The target was an acetyltransferase from Brachyspira.

Target sequence: MTIYETKNRDDELIDKLYIIWEKSVRATHLFLKEDDIINISKYVKKYLIEIKHLIIAEMENNIVGFMGIENKKLEMLFLDPEVIGNGIGRKLIQYAAYNYNIEEVSVNEQNTNAYNFYKHIGFEDYKRDEYDELGNNFPIIYMKLKNL

Starting minibinder: SPARDAMIIYMTLMRLLPRLKKLRTRRGFRRLYREVSDAIGRLRQRIEEGEGDEEQVDARAEMIEALQLFLRILERQFRARFGDDDVSDEDDDQ

Here is the predicted structure of the unmutated complex.
């Protein structure tokens, strides 16, 4: 398995990362129609184009996951659903901690899957805001990385 | 930053979709519809009041678009489950 920060974000790479995102969303949200996926996807594509550090995980020449890092924060982490439970998410976070000094992550309070994943990895809650960073009443939990 | 704004919007959608998935009743759908509609209203008010810089205003406008997308998905699921009723109607319970 190889983990690296991409230096170029050409259309071929973005298409491959989009496929990982799409597989993840479809596996967890079966009621969405194709048009729903397309309309949601623009937010992910903007992220893929603009995030400061874009980290790729590959297995046997196939992309199996990616994450974004900005200002020492883990912003997003996406894994191919077929490799969930294989420790790839932990390895990505370990790579990020070593190379980028990741200090924290934040999750909406009601995103229990993401929250539980970060707890399992070693993050601990340290702060809760009733309002998200844009001021909406979607509570957010801030978590700091313990020792990895 | 624009990437962080997009991530917050995406995570908001991903929080709302599981709530929609779990709904079983007209009342549940209508409650979630009102909650999201109220959030849209608050975002519009903050834009009208001129809160924040250009990036923050743009992020609120994009969040409104995303929440409107969610409402369209909710409306479609409501109609699929309950027929011709309008989810925005309030008078089914009494």
């Amino acid at each position: 398995m190889t983990i690296y920060e991409t230096k170029n974000r050409d259309d071929e790479l973005i298409d491959k990362l989009y496929i990982i995102w799409e597989k993840s969303v479809r596996a967890t949200h079966l009621f969405l129609k194709e048009d729903d996926i397309i309309n949601i996807s623009k937010y992910v594509k903007k992220y893929l184009i603009e995030i400061k550090h874009l980290i790729i995980a590959e297995m046997e020449n196939n992309i199996v996951g990616f994450m974004g890092i900005e200002n020492k924060k883990l912003e997003m982490l996406f894994l191919d659903p077929e490799v969930i439970g294989n420790g790839i998410g932990r390895k990505l976070i370990q790579y990020a901690a070593y190379n980028y000094n990741i200090e924290e992550v934040s999750v909406n309070e009601q995103n229990t899957n993401a929250y539980n994943f970060y707890k399992h990895i070693g993050f601990e809650d340290y702060k809760r805001d009733e309002y998200d960073e844009l001021g909406n009443n979607f509570p957010i939990i801030y978590m700091k990385l313990k020792n990895l | 930053s624009p990437a962080r704004d997009a991530m917050i919007i995406y995570m908001t959608l991903m929080r709302l979709l599981p709530r929609l998935k779990k709904l079983r009743t007209r009342r549940g759908f209508r409650r979630l519809y009102r909650e999201v509609s109220d959030a849209i209203g608050r975002l519009r008010q903050r834009i009208e009041e001129g809160e924040g810089d250009e990036e923050q205003v743009d992020a609120r406008a994009e969040m409104i678009e995303a929440l409107q997308l969610f409402l369209r998905i909710l409306e479609r699921q409501f109609r699929a489950r309950f027929g011709d009723d309008d989810v925005s109607d309030e008078d089914d319970d009494q």

All structures and outcomes here were computed predictions, and none was checked by experiment.

## Variant 1: position 13

With glutamate in place of Leu13, in the binder's first helix, the design scored far below the starting one. Leucine had rested against target Ile40 and Tyr43, whereas the variant could not be placed reliably on the target. Burying a charge against these largely nonpolar side chains was probably costly.

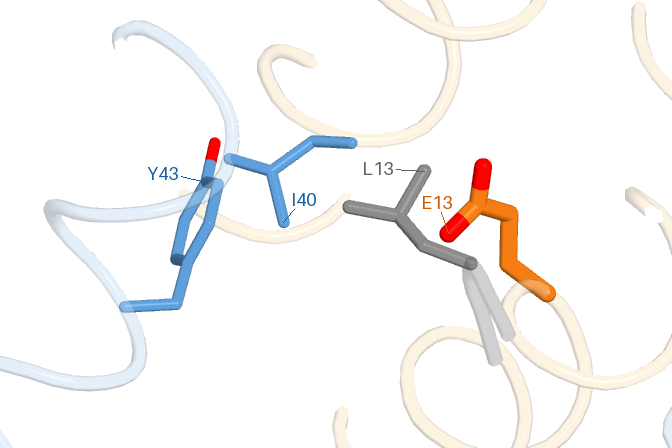
Glutamate (orange) in place of binder Leu13 (gray), overlaid on the earlier pose, with target Ile40 and Tyr43 in blue. Here and below, any dashes link polar atoms that lie close in one sampled model; only those that persist from model to model count as bonds in the text.

## Variant 2: position 21

Phenylalanine in place of binder Lys21 scored about level with the starting design, which remained the running best. Both side chains reached from the first helix to target Phe31, suggesting that lysine's hydrocarbon stem already supplied what an aromatic ring could offer there.

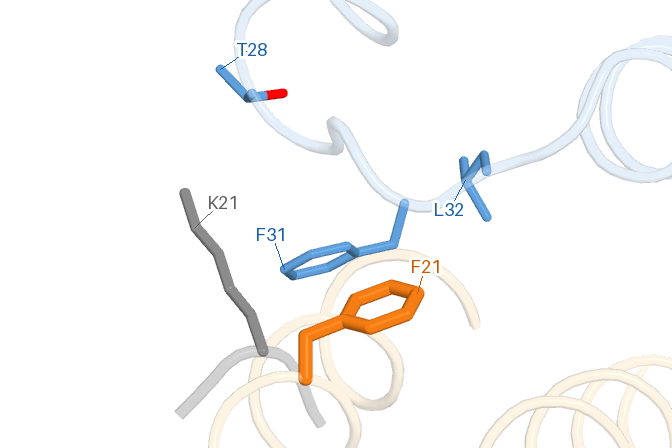
Phenylalanine in place of binder Lys21, with target Thr28, Phe31 and Leu32.

## Variant 3: positions 19, 67 and 73

A binder with lysine in place of Arg19, glutamate in place of Leu67 and threonine in place of Ile73 was far inferior by the score. No dependable bound arrangement emerged. Previously, Ile73 in the third helix had lain against target Leu32 and Asp36, while binder Arg19 and Leu67 had only grazed target Gln110 and Phe138, respectively. Making two hydrophobic positions polar may have harmed the interface or the fold, but no replacement was tested alone.

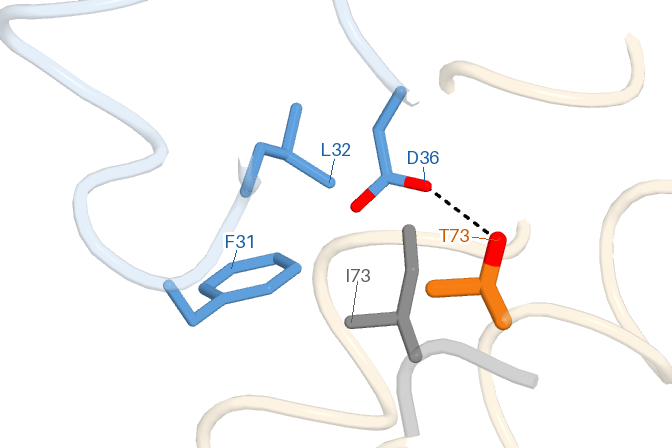
Threonine in place of binder Ile73, with target Phe31, Leu32 and Asp36.

## Variant 4: position 1

Glutamate in place of Ser1, at the binder's amino terminus, scored below the running best. Serine had hydrogen-bonded to target Glu70. The replacement put two negative charges close together instead, and their repulsion plausibly explained why several nearby first-helix contacts also disappeared.

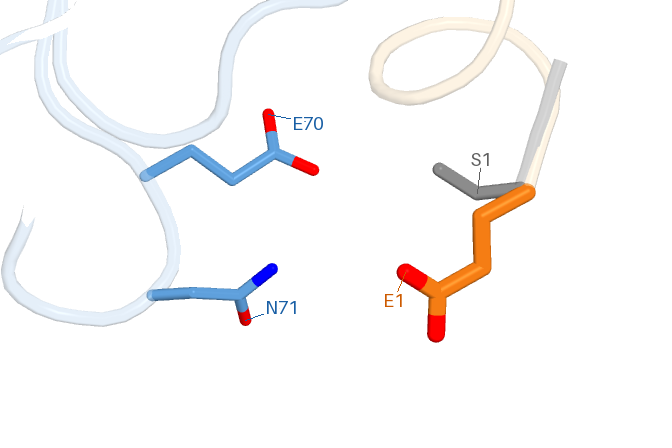
Glutamate in place of binder Ser1, with target Glu70 and Asn71 and the old binder overlaid on the new pose.

## Variant 5: positions 46, 56 and 77

Lysine in place of Arg46, glutamate in place of Gln56 and glutamate in place of Gln77 left the binder about equal by the score and were not kept. Position 46, in the second helix, lost its hydrogen bonds to the backbone of target Leu134 and Gly135. Binder position 77 lost contact with target Phe31, and position 56 had no consistent partner before or after. The lost interactions were apparently dispensable or offset elsewhere.

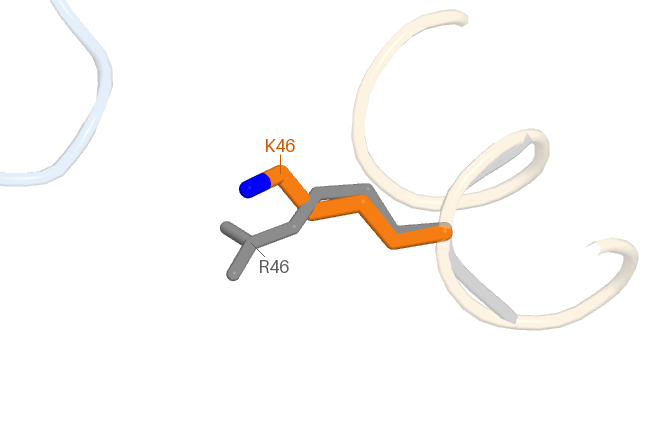
Lysine in place of binder Arg46, with the old binder overlaid on the new pose.

## Variant 6: position 11

Glutamine in place of binder Met11 scored above the starting design and became the running best. Methionine, in the first helix, had only brushed target Asn108 and Asn111, whereas glutamine hydrogen-bonded to the backbone of target Glu75. An amide of similar length probably suited these polar surroundings better.

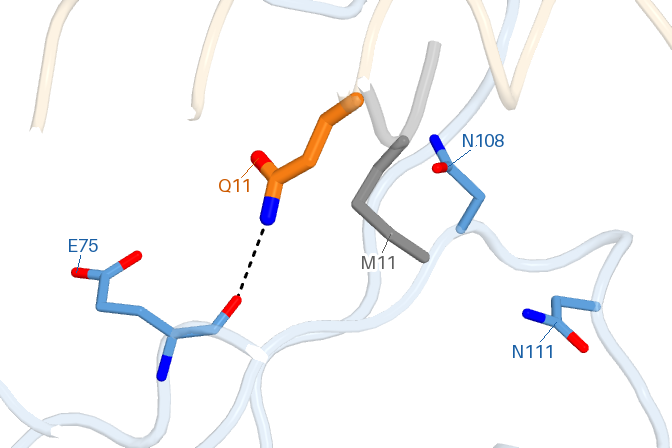
Glutamine in place of binder Met11, with target Glu75, Asn108 and Asn111.

## Variant 7: position 3

Glycine in place of binder Ala3 scored much like the running best and was not retained. Alanine's packing against target Glu50 gave way to a hydrogen bond from the glycine backbone to the same residue, seemingly an even exchange near the start of the helix.

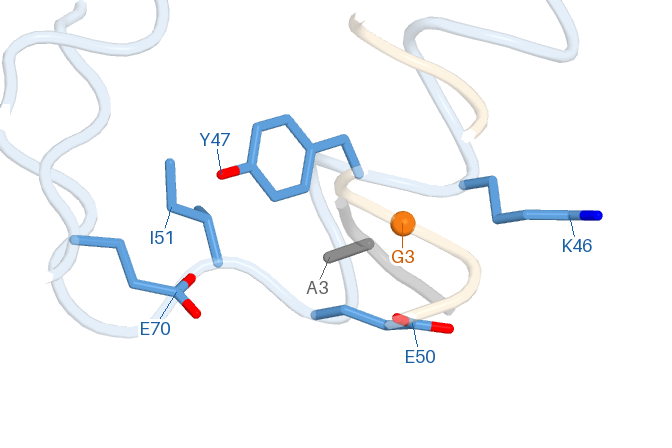
Glycine in place of binder Ala3, with target Lys46, Tyr47, Glu50 and Ile51.

## Variant 8: positions 13, 45 and 69

Together, methionine in place of Leu13, arginine in place of Gln45 and isoleucine in place of Leu69 made the binder inferior by the score. Methionine still met target Ile40 but missed target Tyr43, which also lost contact with binder Ala6. Binder position 69 stayed against target Asn39, and position 45 remained without a regular partner. Poorer coverage of the tyrosine was a plausible cause, though the three effects could not be separated.

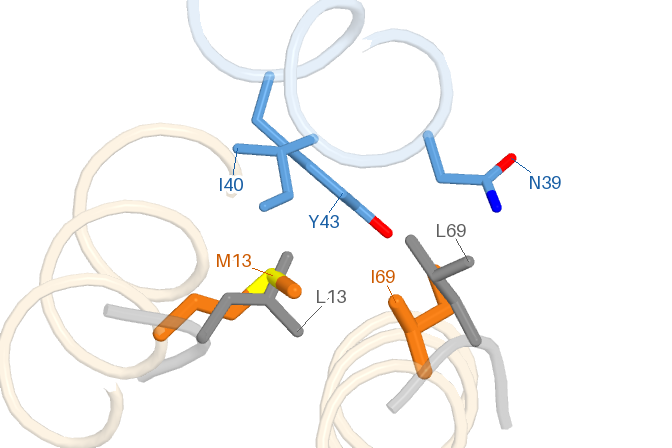
Methionine in place of binder Leu13 and isoleucine in place of binder Leu69, with target Asn39, Ile40 and Tyr43.

## Variant 9: position 62

Phenylalanine in place of Glu62, in the binder's third helix, scored far below the running best. Glutamate had formed a salt bridge with target Lys46, while the uncharged ring found no lasting contact. The bridge from binder Arg4 to target Glu75 also vanished, so the penalty may have reflected both lost charge pairs.

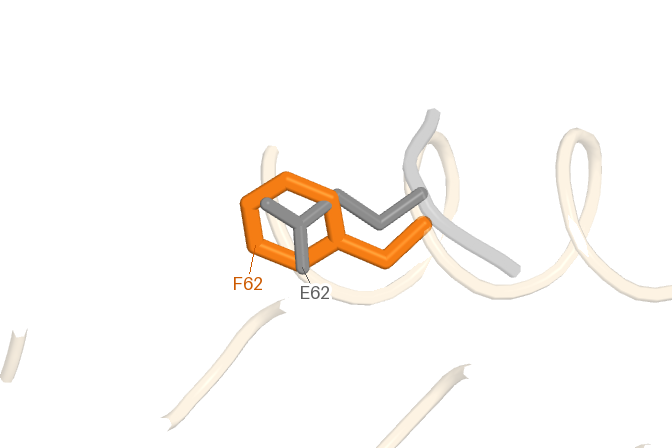
Phenylalanine in place of binder Glu62, with the old binder overlaid on the new pose.

## Variant 10: position 65

Asparagine in place of binder Glu65 was on a par with the running best and was not adopted. It removed a salt bridge from the third helix to target Lys42 and formed nothing stable instead. That pair seemed to contribute little, as is common when water competes for charged groups.

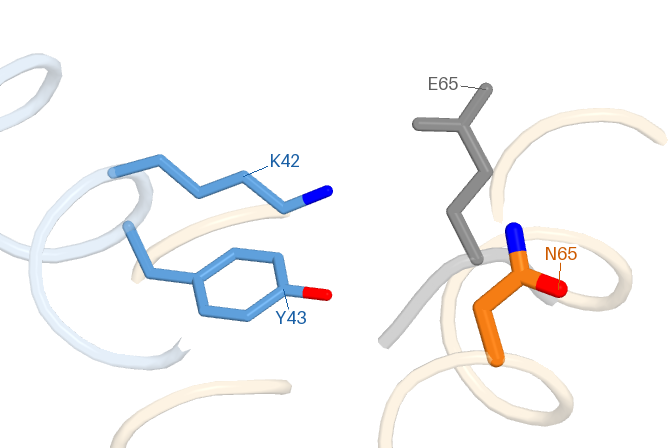
Asparagine in place of binder Glu65, with target Lys42 and Tyr43.

## Variant 11: positions 12, 18 and 77

With valine in place of Thr12, threonine in place of Pro18 and glutamate in place of Gln77, the binder was superior by the score and became the running best. Thr12 had lacked a consistent contact in the preceding best design, but valine settled against hydrophobic target Leu134. Binder Thr18 hydrogen-bonded to target His29, which proline had only skimmed, while position 77 stayed against target Phe31. Added packing, the new bond or removal of a proline from the first helix could each have helped, but none was isolated.

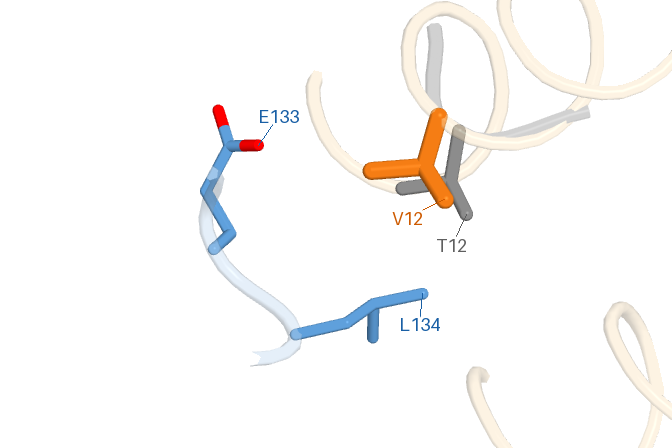
Valine in place of binder Thr12, with target Glu133 and Leu134.

## Variant 12: position 17

Tyrosine in place of binder Leu17 scored below the running best. It preserved the first helix's contacts with target Phe31 and Leu32 and also reached target Ile40. However, binder Glu65 and Glu77 parted from target Lys42 and Phe31, respectively. The bulkier ring and its hydroxyl may have fitted this hydrophobic patch poorly despite touching more of it.

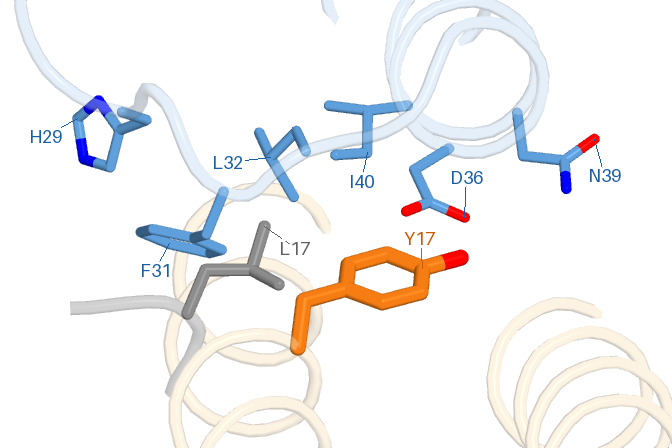
Tyrosine in place of binder Leu17, with target Phe31, Leu32 and Ile40.

## Variant 13: position 2

Arginine in place of binder Pro2 scored about the same as the running best, which stood. Proline had scarcely reached target Lys46 and Glu50, while arginine lay against that glutamate and formed a salt bridge. The cost of ordering a flexible side chain at the helix tip perhaps cancelled the gain.

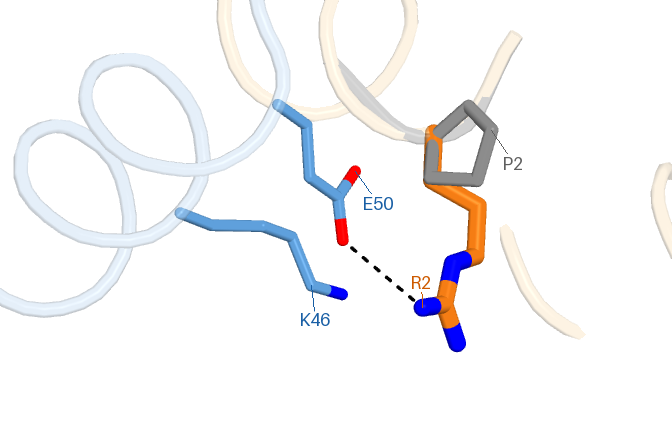
Arginine in place of binder Pro2, with target Lys46 and Glu50.

## Variant 14: position 69

Serine in place of binder Leu69 was comparable by the score and was not carried forward. The shorter side chain gave up most of leucine's contact with target Asn39, suggesting that packing against this polar residue had been worth little.

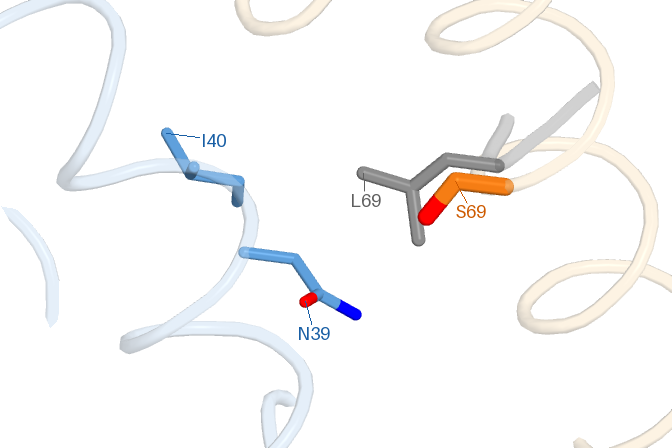
Serine in place of binder Leu69, with target Asn39 and Ile40.

## Variant 15: position 15

Serine in place of binder Arg15 scored far above the running best and succeeded it. Arginine had contacted target Asn108 and Phe138 and formed a salt bridge with target Glu133. Serine kept only the asparagine contact. The binder shifted, bringing its Ala3 against target Lys46 and Tyr47 and its Arg4 against the same tyrosine, while some other contacts near its amino terminus disappeared. The contacts at position 15 did not explain the gain, but removing bulk may have let the first helix seat better.

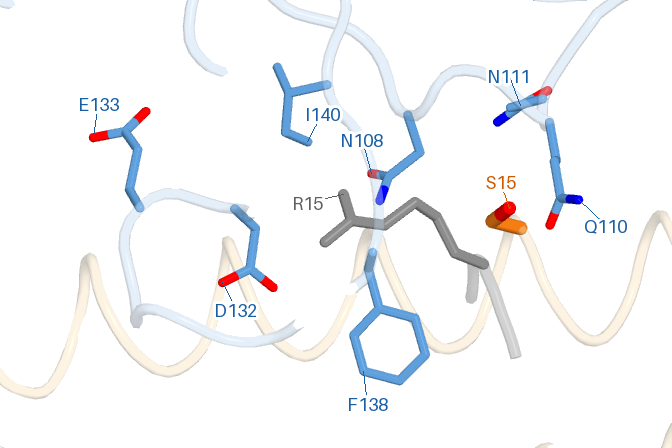
Serine in place of binder Arg15, with target Asn108, Glu133 and Phe138.

## The resulting design and the target's preferences

Variant 15 was the overall best and scored far above the start. It carried glutamine in place of Met11, valine in place of Thr12, serine in place of Arg15, threonine in place of Pro18 and glutamate in place of Gln77.

Final sequence: SPARDAMIIYQVLMSLLTRLKKLRTRRGFRRLYREVSDAIGRLRQRIEEGEGDEEQVDARAEMIEALQLFLRILEREFRARFGDDDVSDEDDDQ

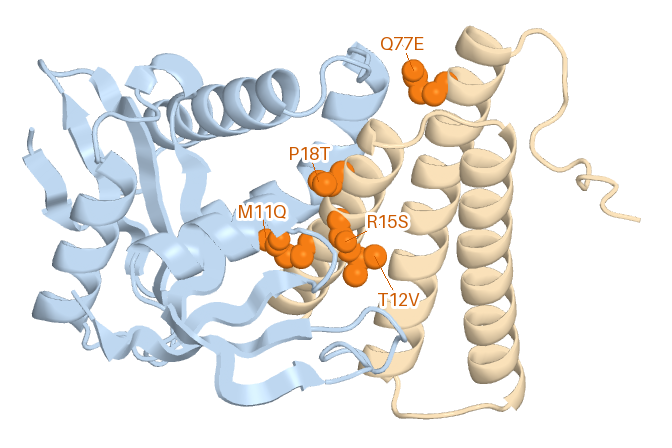
The final complex, with the target pale blue, the binder pale orange and side chains differing from the start as orange spheres.

The binder's first helix carried most of the confidently predicted interface. Its Tyr10 hydrogen-bonded to target Trp21 and, with binder Met7 and Met14, covered a surface including target Ile40, Val44, Met76 and Phe78, although these binder positions were never varied. The third helix added contacts from binder Ile73 and Arg76 around target Phe31 and Asp36.

The predictions favored leucine at binder positions 13 and 17, facing target Tyr43 and the target's Phe31 and Leu32, respectively. They also favored a polar amide at binder position 11, small serine over arginine at 15 and glutamate over phenylalanine at 62, although the earlier bonds from positions 11 and 62 were not evident in the final pose. Binder Val12, Thr18 and Glu77 were supported only as a group. Peripheral salt bridges at positions 2 and 65 made little difference.

The predictions argued against glutamate at binder positions 1 and 13, tyrosine at 17, and the combination that made 67 and 73 polar. Overall, they favored preserving the hydrophobic face and matching side-chain size and polarity to each site over simply adding contacts.